Q: The target is a PaaI family thioesterase from Oceanospirillaceae: MKIERVSEGEAVLTMPFFEEYAQGAGLMHGGALTALADTAVAMAIKSVLPEGTHFGTIALESRFLSAVRQGWVTAQANVISREGRDLVGHATVFDDQQQPVIEFESRFRVARRQNHQSV

The starting antibody Fv, numbered sequentially along each chain, is: VH: EVTLKESGPALVKPTQTLTLTCTFSGFSLATSRVAVGWIRQPPGKALEWLANIGYDDKKYYNPSLKNRLTISKDTSKNQVVLTMTNMDPVDTATYYCARMGGLGFSVWGQGTMVTVSS VL: DIQMTQSPSSLSASVGDRVTITCLASEDIDFSLAWYQQKPGKAPKLLIYAAAILRSGVPSRFSGSGSGTDYTLTISSLQPEDFATYYCQQNFTKIVTFGGGTKVEIK

Co-folded model of the target and the binder:
């Protein structure tokens, strides 16, 4: 995976089709496409959090729209909402003809960074 | 370049309903996964948030004004619309629309001044 | 909803001064705070998000700090173009609130 851009709640990542990791019909593995999307969303989330913040995935959904047989894919991700410690991010993965192949959404929970308890 | 432009009446009479439209250029409401909000500012006073509408069409309103506000979007026209009922002279303000990216309102319209008087 | 108390409401300063503006939230907002600059007749401009992250193109004399309920905007050496009104804003929840603003005036 290659990071093309990460800034201000947005991330763009690319990944080539590797024939060695293709599934039996010669198609890019859906798990690899989902991992690209998930990584892109996580980077978008990280870009709007203080350095050193821990956060974890609490739910995700991947909707597969079409197959990839060759070339490159691009994940475009952005942070779409926050409620308390929960953030939601979305990514669309495009093939090299700019057709959407995955719509992906994930929900993250931010860990507390610092103890603010009175002594 | 992403731009937002507010449009609507400059003058409204008390009790009338205000309808404001925000038109977007340089990005698509249909495909962009961002929120759009409305903020107002009475002359010489602080910013006051009114409403947001999310990508998923979820709507959030300032609790003190929720009974008077309706936000909607028309992705085919690349527009967001705010309606505010029962206008009063205290509602005289500049009204802004803004795109909420990540953790802030990153792009603002120029604002439109709305005066409420008899 | 979350109340944002900004202080001072106004201040007078000279070019070159160090200026600090504080923003107090009624509950822990976990760094979900933005700072805006607004000049007369203009829309607000986002300067800082996530309490301390400078937006691209914002001069390094601007900095944000704080945690929990207490946050600060600092201008390390005030410039003529920095005379403006500054607002904090929380987006920890879907119900957004702004501070009351701080007007920074030339002395």
């Amino acid at each position: 995976m290659k990071i093309e851009r990460v800034s201000e709640g947005e991330a763009v990542l690319t990944m080539p089709f590797f024939e060695e990791y293709a599934q039996g019909a010669g198609l890019m593995h859906g798990g690899a496409l989902t991992a690209l999307a998930d990584t892109a969303v996580a980077m978008a989330i990280k870009s709007v959090l203080p350095e050193g913040t821990h956060f974890g995935t609490i739910a995700l959904e991947s909707r597969f729209l079409s197959a990839v047989r060759q070339g490159w894919v691009t994940a475009q991700a952005n942070v779409i909402s926050r409620e308390g410690r929960d953030l939601v991010g979305h990514a669309t993965v495009f093939d090299d003809q700019q057709q959407p192949v995955i719509e992906f959404e994930s929900r993250f929970r931010v860990a507390r960074r610092q103890n603010h308890q009175s002594v | 370049e992403v731009t937002l432009k507010e449009s609507g009446p400059a003058l409204v009479k008390p009790t009338q309903t205000l309808t404001l439209t925000c038109t977007f250029s340089g990005f698509s409401l249909a495909t962009s996964r961002v929120a759009v909000g409305w903020i107002r500012q009475p002359p010489g006073k602080a910013l006051e948030w009114l409403a947001n509408i999310g990508y998923d069409d979820k709507k959030y309103y300032n609790p003190s004004l929720k009974n008077r506000l309706t936000i909607s979007k028309d992705t085919s026209k690349n527009q967001v619309v705010l309606t505010m009922t029962n206008m009063d002279p205290v509602d005289t303000a500049t009204y802004y629309c803004a795109r909420m990216g990540g953790l802030g309102f990153s792009v603002w319209g120029q604002g439109t001044m709305v005066t409420v008087s008899s | 909803d979350i109340q944002m108390t900004q202080s001072p409401s106004s201040l007078s300063a000279s070019v070159g001064d160090r200026v600090t503006i504080t923003c107090l939230a009624s509950e822990d907002i976990d760094f979900s705070l933005a700072w805006y600059q607004q000049k007369p007749g203009k829309a607000p401009k986002l300067l800082i998000y996530a309490a301390a992250i400078l937006r691209s193109g914002v001069p390094s004399r601007f900095s944000g700090s704080g945690s929990g309920t207490d946050y600060t905007l600092t201008i390390s050496s005030l410039q003529p173009e920095d005379f403006a009104t500054y607002y904090c804003q929380q987006n920890f929840t879907k119900i957004v609130t702004f501070g009351g603003g701080t007007k920074v005036e030339i002395k």

A: All structures and binding effects here are computed predictions, not measurements.

Q: What does heavy-chain Leu103Phe, in CDR-H3, do?

A: It is predicted to be tolerated, ranking about level with the start, which remains the current lead. Leucine only grazes target Val48 and Arg82, whereas the larger ring rests against Val48. Meanwhile, heavy-chain Arg33 loses its backbone hydrogen bond to target Asn78.

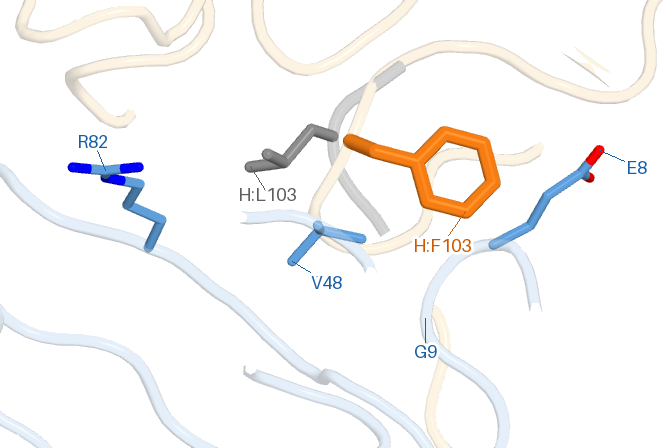
Heavy-chain Leu103Phe is shown near target Val48 and Arg82, with the old side chain gray, the new one orange and target residues blue. These views use one predicted model apiece and draw its polar contacts as dashes; the text goes by what most predictions agree on, which may be fewer bonds.

Q: What about heavy-chain Gly102Trp in CDR-H3 with light-chain Phe92Asn in CDR-L3?

A: This mutant ranks far lower, and its placement is too uncertain to describe new contacts. Gly102 lies close to target Glu8, Val48 and Val79, where tryptophan may not fit. Phe92 lies against target Arg82 and Gly84, bonding backbone to backbone with Gly84, and asparagine lacks its broad ring. Either change could be responsible.

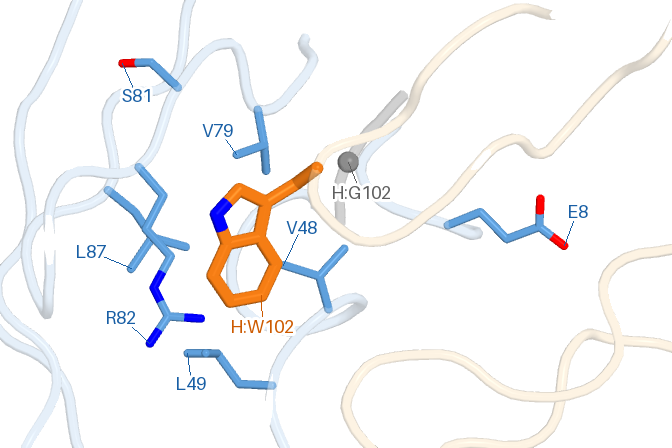
Heavy-chain Gly102Trp is shown with target Glu8, Val48, Val79 and Arg82.

Q: And heavy-chain Leu103Glu with light-chain Ser32Tyr, in CDR-L1?

A: Computed binding goes down. Glu103 puts a negative charge beside target Glu8, probably causing repulsion. Tyr32 trades serine's hydrogen bond to target Arg82 for packing against Arg82 and Gly84 and a bond to Gly84's backbone. The antibody shifts, breaking salt bridges from heavy-chain Arg33 to target Glu103 and from light-chain Asp30 to target Arg82.

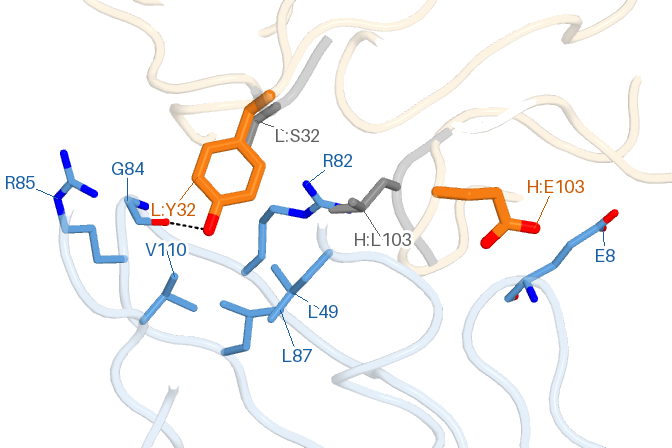
Light-chain Ser32Tyr and heavy-chain Leu103Glu appear with target Glu8, Arg82 and Gly84.

Q: How does light-chain Lys94Gln, in CDR-L3, fare?

A: It is expected to enhance affinity, and this mutant becomes the current lead. Both residues lie against target Glu83 and hydrogen-bond to it through their backbone, while heavy-chain Arg33 loses its bond to target Asn78. These contacts don't explain why removing the positive charge helps.

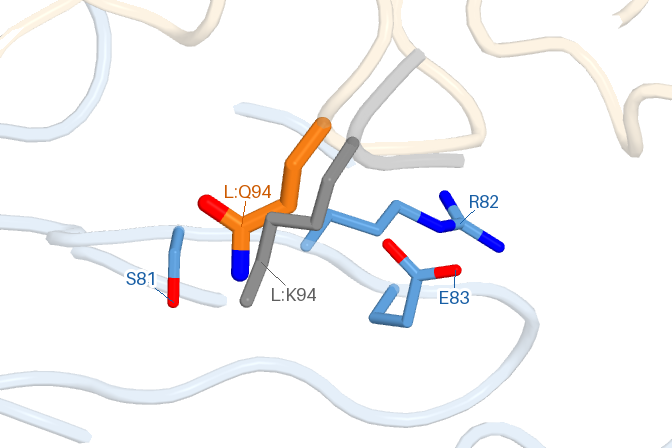
Light-chain Lys94Gln is shown beside target Ser81, Arg82 and Glu83.

Q: What happens with light-chain Asp30Tyr in CDR-L1 and Thr93Ile in CDR-L3?

A: The pair is predicted to be severely damaging. Tyr30 lies against target Arg85, Arg112 and Arg113, but a backbone hydrogen bond replaces aspartate's salt bridge to Arg82. Ile93 loses threonine's faint contact with target Arg82 and Glu83. Despite new salt bridges elsewhere, heavy-chain Gly102 loses its backbone bond to target Glu8, and heavy-chain Leu103 leaves target Val79 and Ser81. An acid plausibly suits this arginine-rich patch better, though neither change is isolated.

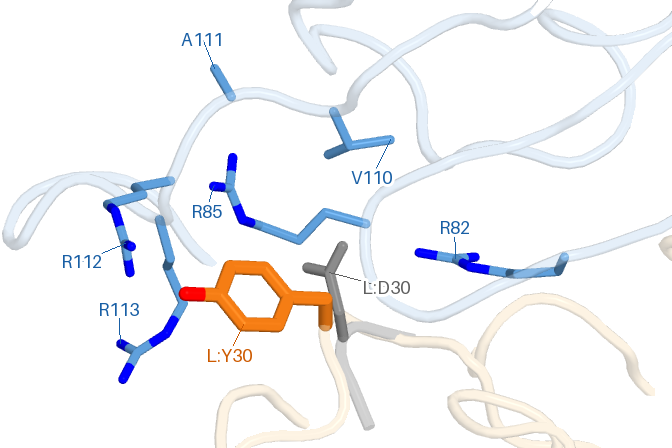
Light-chain Asp30Tyr appears among target Arg82, Arg85, Arg112 and Arg113.

Q: What about heavy-chain Gly102Leu with light-chain Thr93Asp?

A: Computed binding drops sharply. Leu102 presses against target Glu8 in place of glycine's backbone bond, and Glu8 also loses its salt bridge with light-chain Arg55 and its hydrogen bond with light-chain Tyr49. Asp93 merely brushes target Gly84. A side chain at 102 may crowd the network around Glu8, although Asp93 could contribute too.

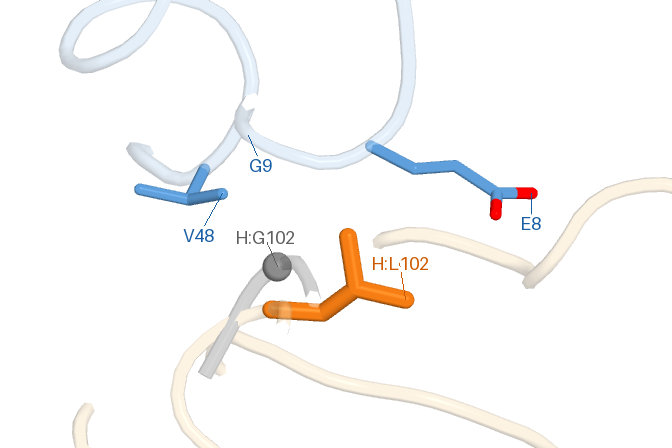
Heavy-chain Gly102Leu is shown with target Glu8, Gly9 and Val48.

Q: What does light-chain Ile95Pro, in CDR-L3, do?

A: It ranks about the same, so the current lead stays. Neither residue contacts the target consistently. Nearby, light-chain Thr93 gains a hydrogen bond to target Glu83 while light-chain Ser32 loses its own to target Arg82, possibly an even trade.

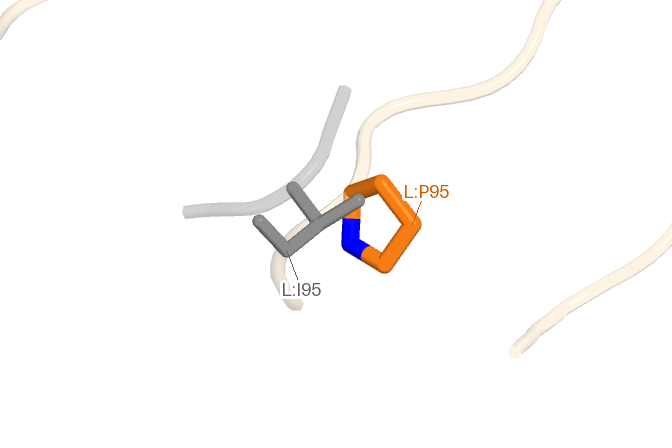
Light-chain Ile95Pro is shown with no target residue close enough to draw.

Q: And heavy-chain Leu103Gln with light-chain Asp30Thr?

A: Together they are expected to reduce affinity. In the current lead, Leu103 nestles against target Val79, Ser81 and Arg82. Glutamine instead hydrogen-bonds to target Glu8, which loses its backbone bond with heavy-chain Gly102. Thr30 makes a backbone hydrogen bond to target Arg82 but cannot form the salt bridge. The new polar contacts apparently fail to replace the lost packing and charge pairing.

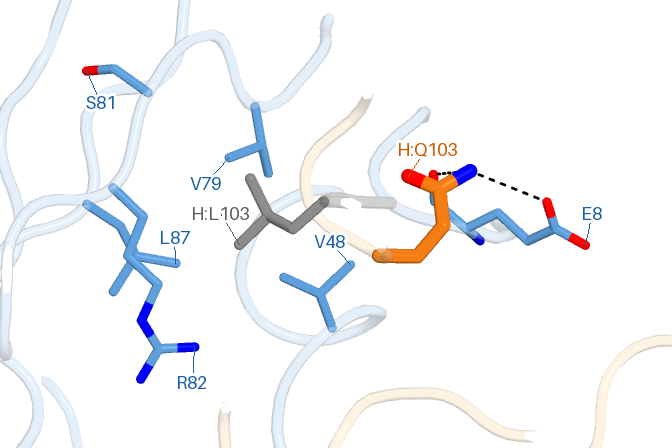
Heavy-chain Leu103Gln appears with target Glu8, Val79, Ser81 and Arg82.

Q: How does heavy-chain Gly54Trp, in CDR-H2, compare?

A: It ranks far lower. Glycine has no lasting target contact, while tryptophan reaches target Ile80 and Ser81. However, heavy-chain Gly102 loses its bond to target Glu8, and heavy-chain Leu103 leaves target Val79 and Ser81. The bulky ring seems to gain its contacts by dislodging CDR-H3.

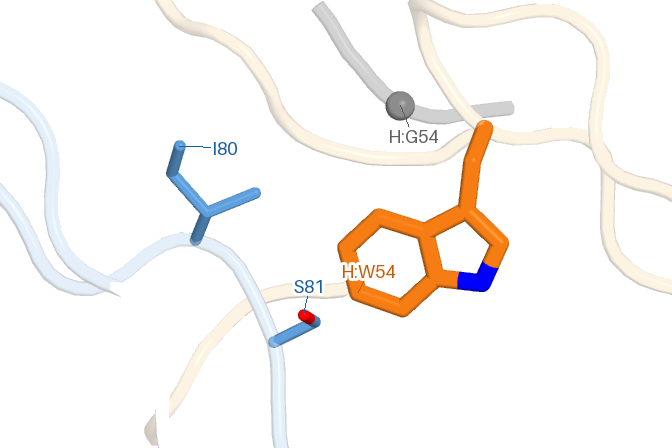
Heavy-chain Gly54Trp is shown beside target Ile80 and Ser81.

Q: What about heavy-chain Ser106Phe, in CDR-H3, with light-chain Ser32Pro?

A: This mutant is predicted to be strongly damaging. Phe106 leans on target Glu8, which serine only skims. Pro32 touches target Arg82 but lacks the hydroxyl that hydrogen-bonds to it. New salt bridges form elsewhere, yet heavy-chain Arg33, Gly102 and Leu103 lose their respective interactions with target Glu103, Glu8 and Val79. Those losses may explain the fall, but the changes can't be separated.

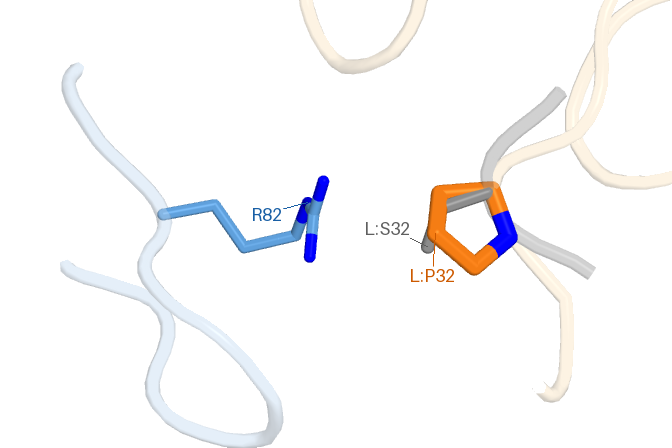
Light-chain Ser32Pro appears next to target Arg82.

Q: What happens with heavy-chain Gly101Lys in CDR-H3 and light-chain Ala52Val in CDR-L2?

A: Computed binding goes up, and both changes join the current lead. Glycine barely reaches target Glu8, whereas lysine extends to a salt bridge with target Glu10. Valine adds nonpolar contact with target Pro50, where alanine has no steady contact. Each seems to match its surroundings without displacing existing interactions, so either or both may help.

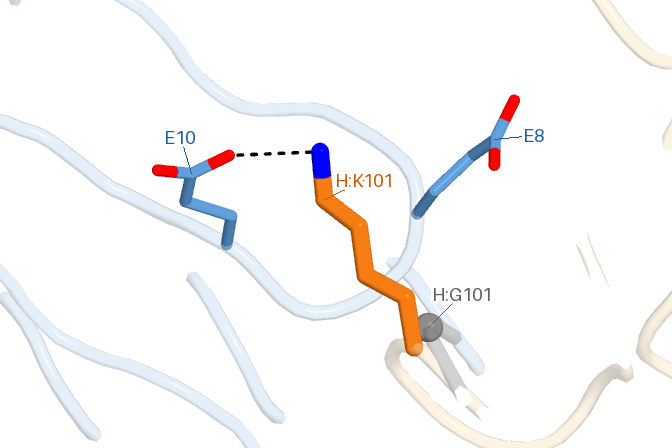
Heavy-chain Gly101Lys is shown with target Glu8 and Glu10.

Q: And heavy-chain Val34Gly, in CDR-H1?

A: Computed binding is essentially unchanged, and the current lead keeps valine. Neither residue engages the target steadily, which fits that result.

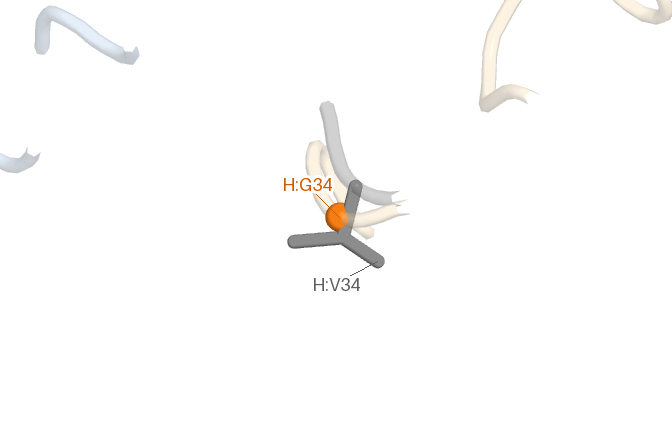
Heavy-chain Val34Gly appears with no target residue in drawing range.

Q: What if heavy-chain Val34Gly comes with heavy-chain Gly54Tyr?

A: The pair is predicted to be tolerated, with no clear gain, and isn't carried forward. Both positions now reach the target: Tyr54 rests on Ile80 and Ser81, and Gly34 brushes Ile80. Heavy-chain Arg33 and light-chain Phe31 lose packing against target Asn78 and Arg113, respectively. Tyrosine may fit more easily than tryptophan, but Gly34 and the different lead could also account for the contrast.

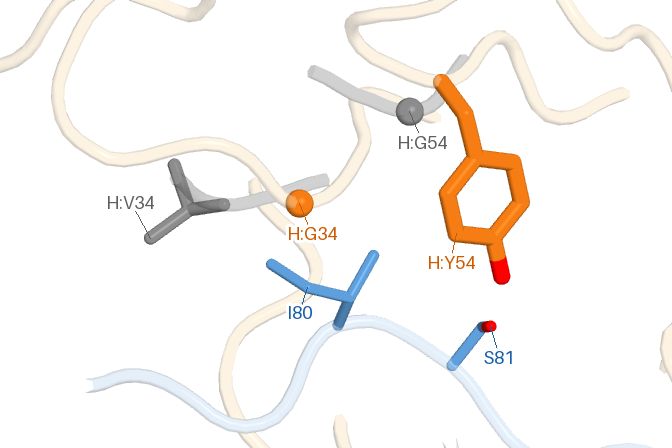
Heavy-chain Gly54Tyr and Val34Gly are shown with target Ile80 and Ser81.

Q: How do heavy-chain Ser32Asp in CDR-H1 and Gly104Thr in CDR-H3 fare?

A: They are predicted to be advantageous, and both enter the current lead. Neither position holds a target contact before or after, so contacts don't explain the gain. Effects on loop shape or longer-range electrostatics are only possibilities.

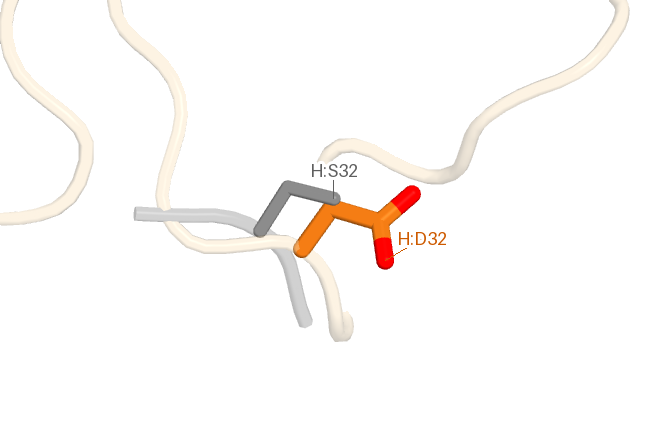
Heavy-chain Ser32Asp is shown with no target residue near enough to include.

Q: Which design ranks highest overall?

A: The one carrying light-chain Ala52Val and Lys94Gln with heavy-chain Ser32Asp, Gly101Lys and Gly104Thr. It ranks far above the start, and its interface is modeled with confidence.

Its sequence is: VH: EVTLKESGPALVKPTQTLTLTCTFSGFSLATDRVAVGWIRQPPGKALEWLANIGYDDKKYYNPSLKNRLTISKDTSKNQVVLTMTNMDPVDTATYYCARMKGLTFSVWGQGTMVTVSS VL: DIQMTQSPSSLSASVGDRVTITCLASEDIDFSLAWYQQKPGKAPKLLIYAAVILRSGVPSRFSGSGSGTDYTLTISSLQPEDFATYYCQQNFTQIVTFGGGTKVEIK

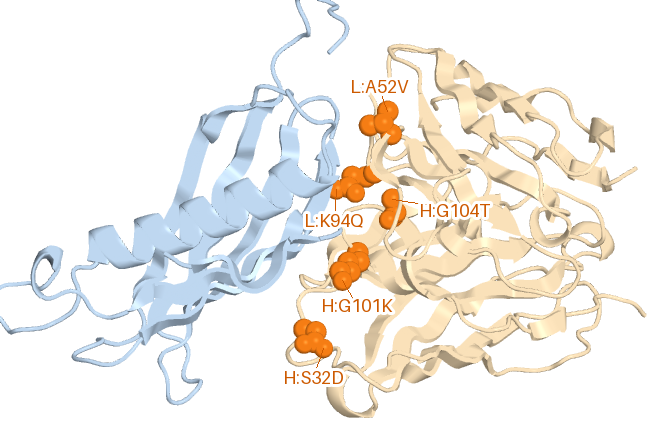
The final complex shows the target in pale blue, the antibody in pale orange and side chains that differ from the start as orange spheres.

Q: What does this target want from a binder?

A: The predictions favor complementary charges at several patches. Light-chain Asp30 pairs with target Arg82 and Arg113, with the hydroxyl of light-chain Ser32 also bonding to Arg82. Basic side chains meet the target's acids: light-chain Arg55 at Glu8, heavy-chain Lys101 at Glu10 and heavy-chain Arg33 at Glu103.

They also favor glycine at heavy-chain 102, whose backbone bonds to target Glu8, and a hydrophobic residue at heavy-chain 103, where leucine meets target Val79, Ser81 and Arg82. Light-chain Phe31 and Val52 supply nonpolar surface for target Pro50, as light-chain Phe92 does for target Arg82 and Gly84. Glutamine is preferred to lysine at light-chain 94.

The predictions disfavor tryptophan at heavy-chain 54. Less certainly, because the evidence comes from paired changes, they disfavor bulk at heavy-chain 102, acidic or polar residues at heavy-chain 103, and replacing light-chain Asp30 or Ser32. Added contacts appear most useful when the interactions around target Glu8 and Arg82 stay intact.